# Refining a minibinder against a bacterial OmpA-like domain

The surface that the binder covered on this bacterial OmpA-like domain-containing protein was an exposed strand edge, with a highly charged helix on one side and a largely hydrophobic sheet face on the other.

Target sequence: MKKILRGMVLGVLAIFSMAFKPVHFSSDSFVLEENQTEILNENIVWLKDNPGSVIILEGHCDEWGKDSYNMELGDRRAREIKAYLIEKGINPERIIMVVSFGEKMPLDQRHNTQAWAVNRRVEFVLR

Starting binder, 66 residues: PKKIEIEDVEIYKEDDEYKVVVYVAAFNDDGSWDDDDDPDEVPFEFRIPSLDDIDLVIEYLRERLQ

Modelled complex:
Amino acid sequence: MKKILRGMVLGVLAIFSMAFKPVHFSSDSFVLEENQTEILNENIVWLKDNPGSVIILEGHCDEWGKDSYNMELGDRRAREIKAYLIEKGINPERIIMVVSFGEKMPLDQRHNTQAWAVNRRVEFVLR
Amino acid sequence: PKKIEIEDVEIYKEDDEYKVVVYVAAFNDDGSWDDDDDPDEVPFEFRIPSLDDIDLVIEYLRERLQ
Repeated sequence: MKKILRGMVLGVLAIFSMAFKPVHFSSDSFVLEENQTEILNENIVWLKDNPGSVIILEGHCDEWGKDSYNMELGDRRAREIKAYLIEKGINPERIIMVVSFGEKMPLDQRHNTQAWAVNRRVEFVLR
Repeated sequence: PKKIEIEDVEIYKEDDEYKVVVYVAAFNDDGSWDDDDDPDEVPFEFRIPSLDDIDLVIEYLRERLQ
């Protein structure tokens, strides 16, 4: 005896999933550039449209520089994003953790200019 | 796959949040200590609004390092 209970509803919800876009930075900088604020504002719209959600902010760097310096730079990048979110009306309680990985978690592991640009980022992790 | 262990945790109150500094050690697949002490190796840094979230820090770090 077979029962078909929820297949169609669950299938529709699964295809509506959205991912945040990472925010990128120039070498040795934690300054939000104008082209990146547009991406950040899109992430903010998502957060406002989904008020029950919480996030983790992850700071990341390329491989250039001392590990300790890049740990601090990643932390600073993530804190700048957090400050921007709060300024734009995101409740601080929605940011449950800020973490810096420095250069330890490259998204692109190649050793070239394109990889380094991809690695200089803050990621939004939905929880 | 490397196994990680938490060596130490330092907690600092900063404004309305807590800075959590986590020191890890890595073990080789055979259970031996990873002797490669990089003098530039640094602890991981986290910021959480409440110490009630300290277990989340440890859980998240393990998730990301595996």

The binder's third strand paired with the target's edge through backbone hydrogen bonds to Val98 and Ser100, while the binder's helix lay across the sheet face. All structures and binding effects here were predicted by a model, and experiments might show something different. Each variant was built on, and compared with, the best design so far, called the reference. Substitutions always refer to the binder.

## 1. R47A

R47A was predicted to be damaging. On the binder's pairing strand, Arg47 had lain against the target's Asp75, Arg79 and Val98 and formed a salt bridge with Asp75. Alanine kept only the backbone hydrogen bond to Val98. The lost packing and charge pairing apparently outweighed any relief from repulsion by Arg79, and the starting design remained the reference.

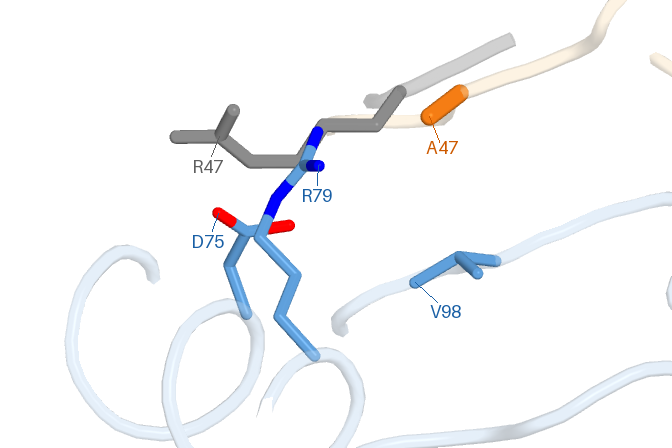
R47A beside target Asp75, Arg79 and Val98, with the old side chain gray, the new one orange and target residues blue. Here and below, any dashes link polar atoms that lie close in one sampled model; only those that persist from model to model count as bonds in the text.

## 2. E45M

With E45M, predicted affinity increased. Glu45, on the same strand, had touched the target's Met71 but placed a negative charge near its Asp75. Methionine packed against both and preserved the backbone bond to Ser100, so the gain probably came from replacing repulsion with close contact. This variant became the reference.

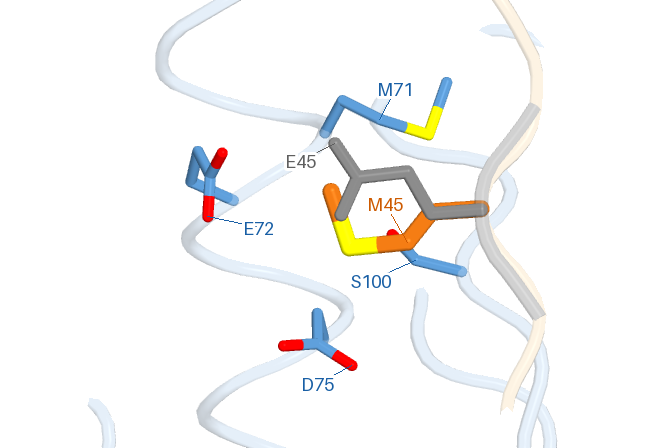
E45M with target Met71, Glu72, Asp75 and Ser100.

## 3. Y60E

Y60E was predicted to bind much more weakly. From the binder's helix, Tyr60 had covered the target's Ile56, Glu58, Met97 and Arg127 and hydrogen-bonded to Glu58. Glutamate paired with Arg127 but brought a like charge close to Glu58, and the binder's Leu56 and Val57 lost contact with Met97. A charged group seemed ill suited to this partly hydrophobic site.

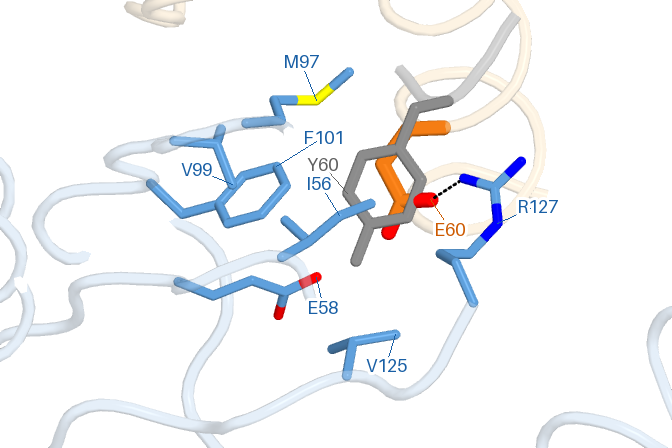
Y60E with target Ile56, Glu58, Met97, Val99, Phe101, Val125 and Arg127.

## 4. Y60Q

Y60Q gave a poorer predicted binder. Glutamine hydrogen-bonded to the target's Glu58 and Arg127 and still touched Ile56 and Met97, but no longer packed against the charged pair. The penalty was smaller than for glutamate, consistent with the absence of repulsion, yet hydrogen bonds did not appear to replace the broad ring.

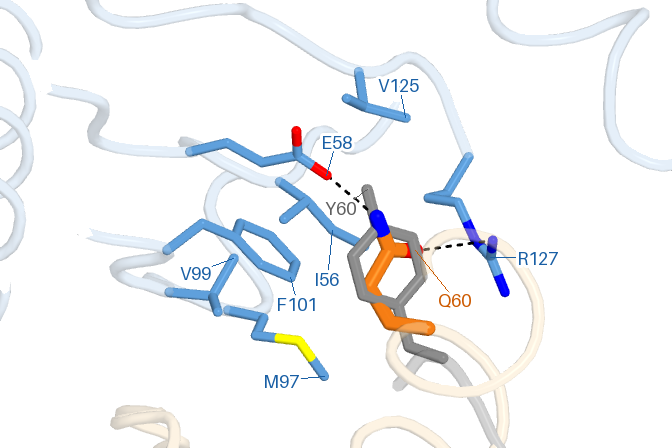
Y60Q with target Ile56, Glu58, Met97, Val99, Phe101, Val125 and Arg127.

## 5. Y60M

Predicted affinity decreased with Y60M. Methionine reached the target's Val99 and Phe101 but gave up the hydrogen bond to Glu58 and the contact with Arg127. Together, the substitutions here suggested that the site favored both a flat hydrophobic surface and a polar tip. Tyr60 was retained.

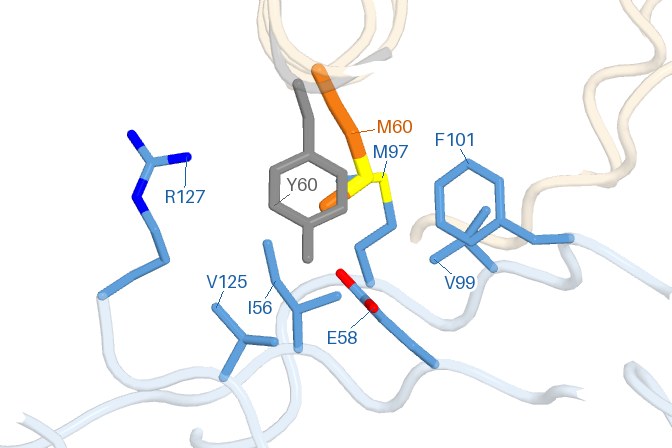
Y60M with target Ile56, Glu58, Met97, Val99, Phe101, Val125 and Arg127.

## 6. R47A+E63K

R47A+E63K was predicted to bind more weakly. Ala47 again lacked arginine's side-chain contacts. In the binder's helix, Glu63 had formed a salt bridge with the target's Arg127, whereas lysine found no stable partner. Because R47A had been unfavorable alone, the loss could not be pinned on E63K.

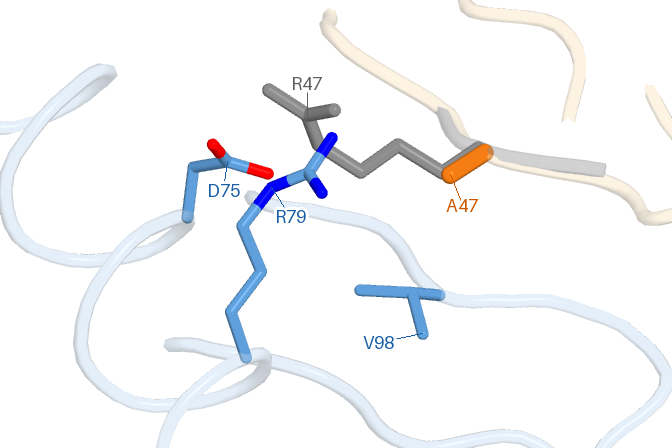
The R47A substitution with target Asp75, Arg79 and Val98.

## 7. K19R+M45I

K19R+M45I was predicted to be tolerated, with no clear gain. On the binder's second strand, Lys19 had made no steady contact, while arginine formed salt bridges with the target's Glu72 and Asp75. Ile45 kept methionine's contacts and added Glu72. The loss of a salt bridge between binder Glu41 and target Lys104 may have offset these additions. Neither substitution was kept.

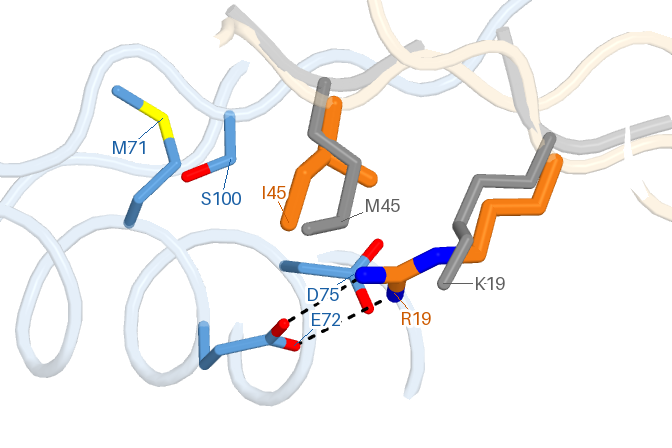
K19R and M45I with target Met71, Glu72, Asp75 and Ser100.

## 8. V57H+L65N

V57H+L65N lowered predicted affinity. In the binder's helix, His57 added the target's Ile96 to valine's contact with Met97, and Asn65 rested on Met105, which leucine had only grazed. However, the binder's Arg47, Leu56 and Tyr60 each lost some packing. Polar side chains may have fitted these hydrophobic surroundings poorly, though neither was tested alone.

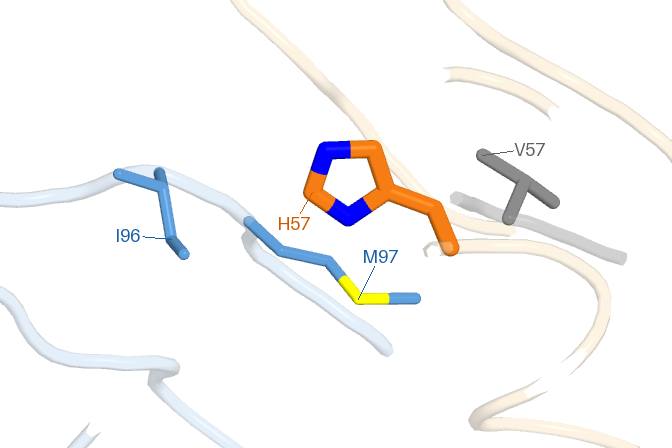
The V57H substitution with target Ile96 and Met97.

## 9. E63Q

E63Q left predicted affinity essentially unchanged and was not adopted. Neutral glutamine only brushed the target's Arg127, where glutamate had made a salt bridge. That bridge therefore seemed to contribute little, as is common for ion pairs exposed to water.

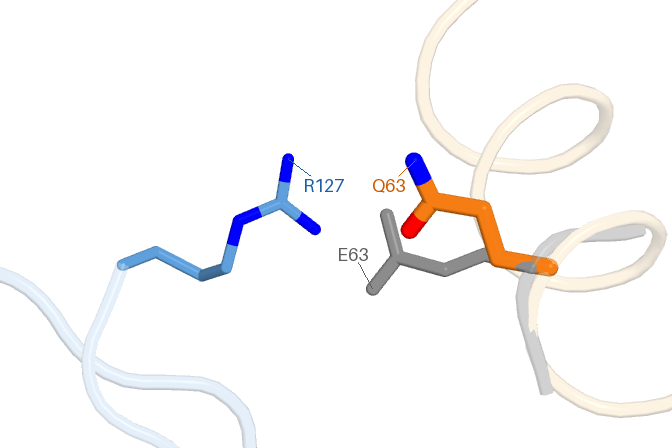
E63Q with target Arg127.

## 10. F44H+R47L

F44H+R47L was a poorer predicted binder. On the pairing strand, His44 touched the target's Phe101 and Lys104 as phenylalanine had, but with a more polar ring. Leu47 kept the packing on Arg79 and Val98 and lost all contact with Asp75. The result fitted a need for that salt bridge, although histidine could also have contributed.

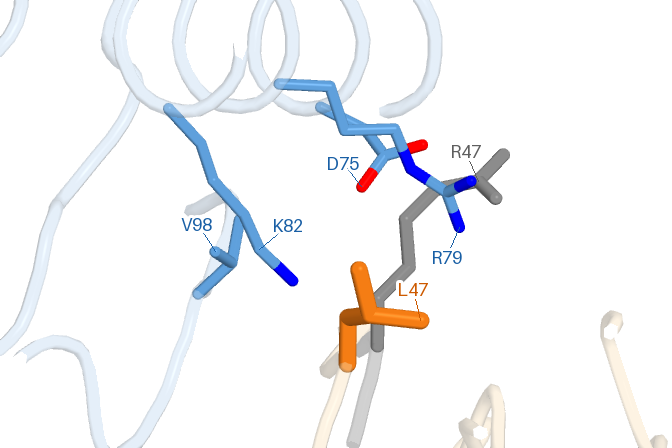
The R47L substitution with target Asp75, Arg79, Lys82 and Val98.

## 11. F44L+R64H

F44L+R64H was predicted to be severely damaging. Leu44 lost phenylalanine's firm contact with the target's Phe101 and Lys104. In the binder's helix, Arg64 had paired with the target's Glu58 and leaned on Phe101, but histidine scarcely reached either. The binder shifted, and its Leu56 and Val57 left Met97. Shortening both side chains around Phe101 may have loosened an anchor.

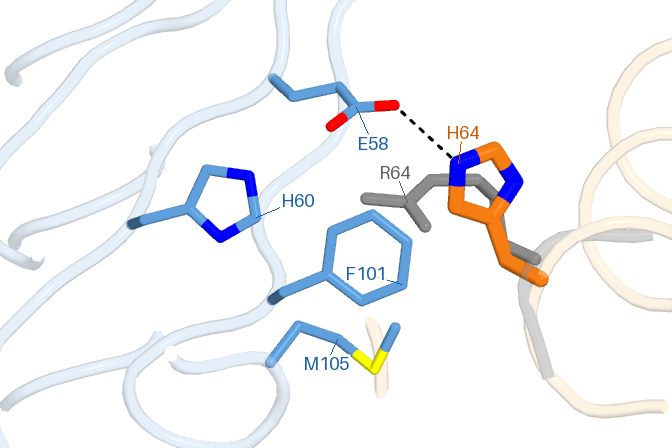
The R64H substitution with target Glu58, His60, Phe101 and Met105.

## 12. R47A+R64L

Predicted affinity decreased sharply with R47A+R64L. Both arginine salt bridges, to the target's Asp75 and Glu58, disappeared. The binder moved, and Leu64 met Val9 near the target's N-terminus instead of Phe101. The drop exceeded that of R47A alone, suggesting a separate contribution from Arg64.

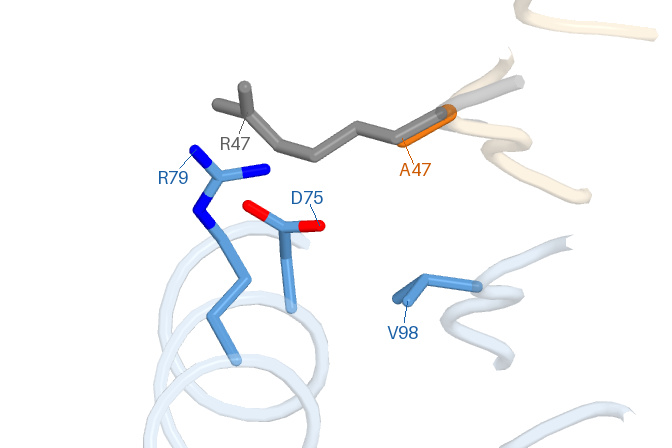
The R47A substitution with target Asp75, Arg79 and Val98.

## 13. D40G+E63F

D40G+E63F was predicted to be tolerated but did not displace the reference. Position 40, in a binder loop, made no lasting target contact as either residue. Phe63 traded the salt bridge with the target's Arg127 for hydrophobic contact with Val9 and Leu13, again suggesting that the bridge was dispensable.

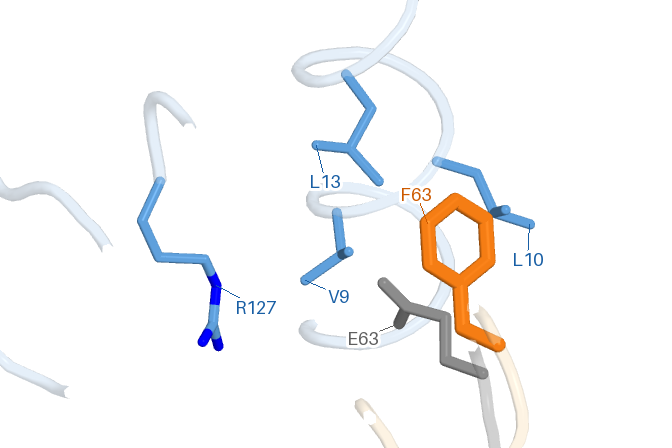
The E63F substitution with target Val9, Leu10, Leu13 and Arg127.

## 14. R64M

R64M was predicted to bind more weakly. Methionine preserved the packing on the target's Phe101 but could not pair with Glu58. The binder shifted, as in the other variants lacking Arg64, so arginine's charged tip probably helped hold it in position.

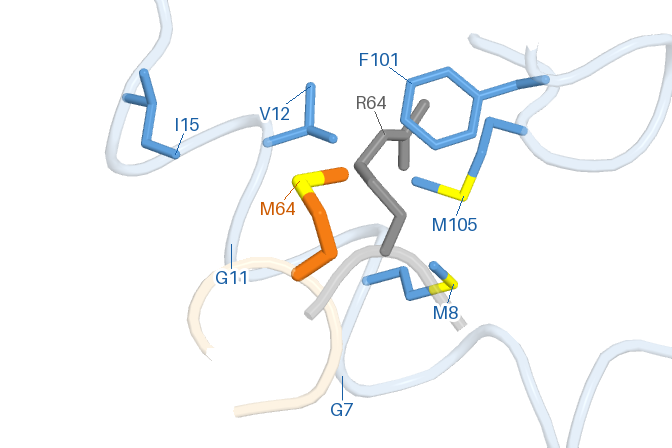
R64M with target Gly7, Met8, Gly11, Val12, Ile15, Phe101 and Met105.

## 15. A26F+M45I

A26F+M45I was predicted to be advantageous. On the binder's second strand, Ala26 had made no steady contact, and phenylalanine only lightly touched the target's Lys104. Ile45, whose branched side chain suits strands, added Glu72 to the packing on Met71 and Asp75. Nearby, binder Lys19 paired with Glu72, and binder Val42 moved onto Lys104.

M45I had brought no gain alongside K19R, and neither substitution here was tested alone, so the credit belonged to the pair. This variant became the reference.

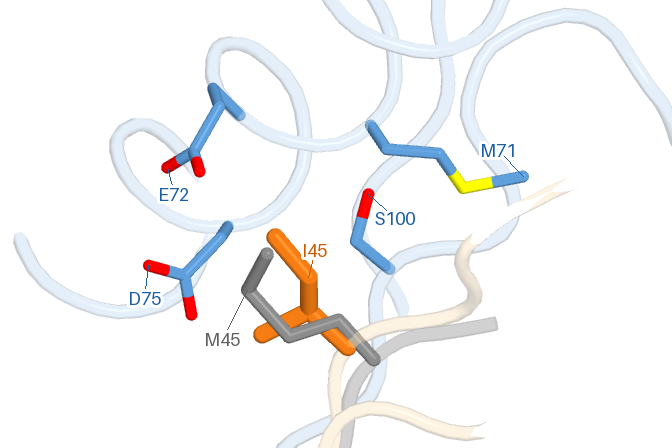
The M45I substitution with target Met71, Glu72, Asp75 and Ser100.

## 16. D55P

D55P was predicted to be neutral and was not kept. Neither aspartate nor proline at this position in the binder's helix engaged the target. The salt bridge between binder Glu63 and target Arg127 vanished without evident cost.

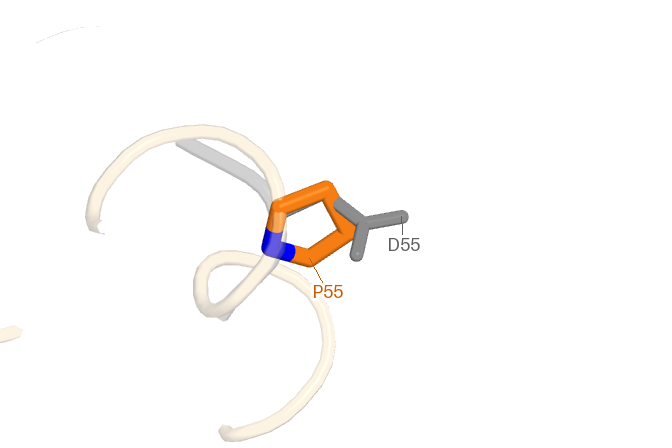
D55P, with no target residue close enough to be drawn.

## What the predictions favored on this target

The best design was variant 15, which differed from the start by A26F+E45I. It was a better predicted binder than the starting design, and its interface was modelled with confidence.

Final binder: PKKIEIEDVEIYKEDDEYKVVVYVAFFNDDGSWDDDDDPDEVPFIFRIPSLDDIDLVIEYLRERLQ

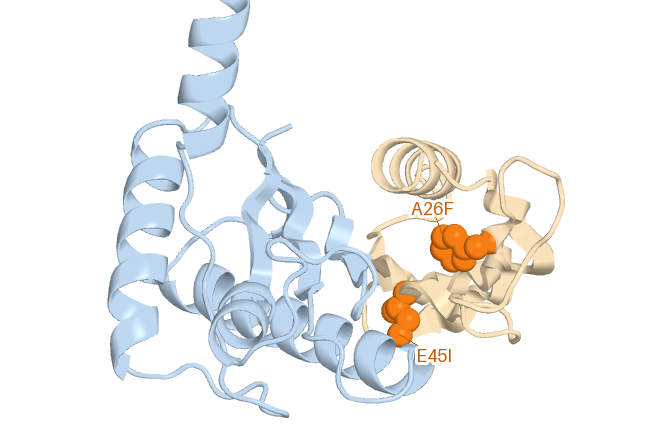
The final complex, with the target pale blue, the binder pale orange and side chains that differ from the start as orange spheres.

Along the paired strand, the predictions favored a hydrophobic residue at binder position 45, against the target's Met71 and Asp75, and arginine at 47 to pair with Asp75. Binder Phe46 and Ile48 packed on the target's Met97 but were never varied. Binder Phe44 by the target's Phe101 appeared worth keeping, although it was only replaced in combinations, and Phe26 was supported only together with Ile45.

On the binder's helix, the predictions favored tyrosine at 60 and arginine at 64, each combining packing on the sheet face with a polar bond to the target's Glu58. Positions 40, 55 and 63 tolerated change. The things to avoid were acidic side chains facing the target's Asp75 or Glu58, loss of the Tyr60 ring, and shorter or uncharged replacements for Arg47 and Arg64.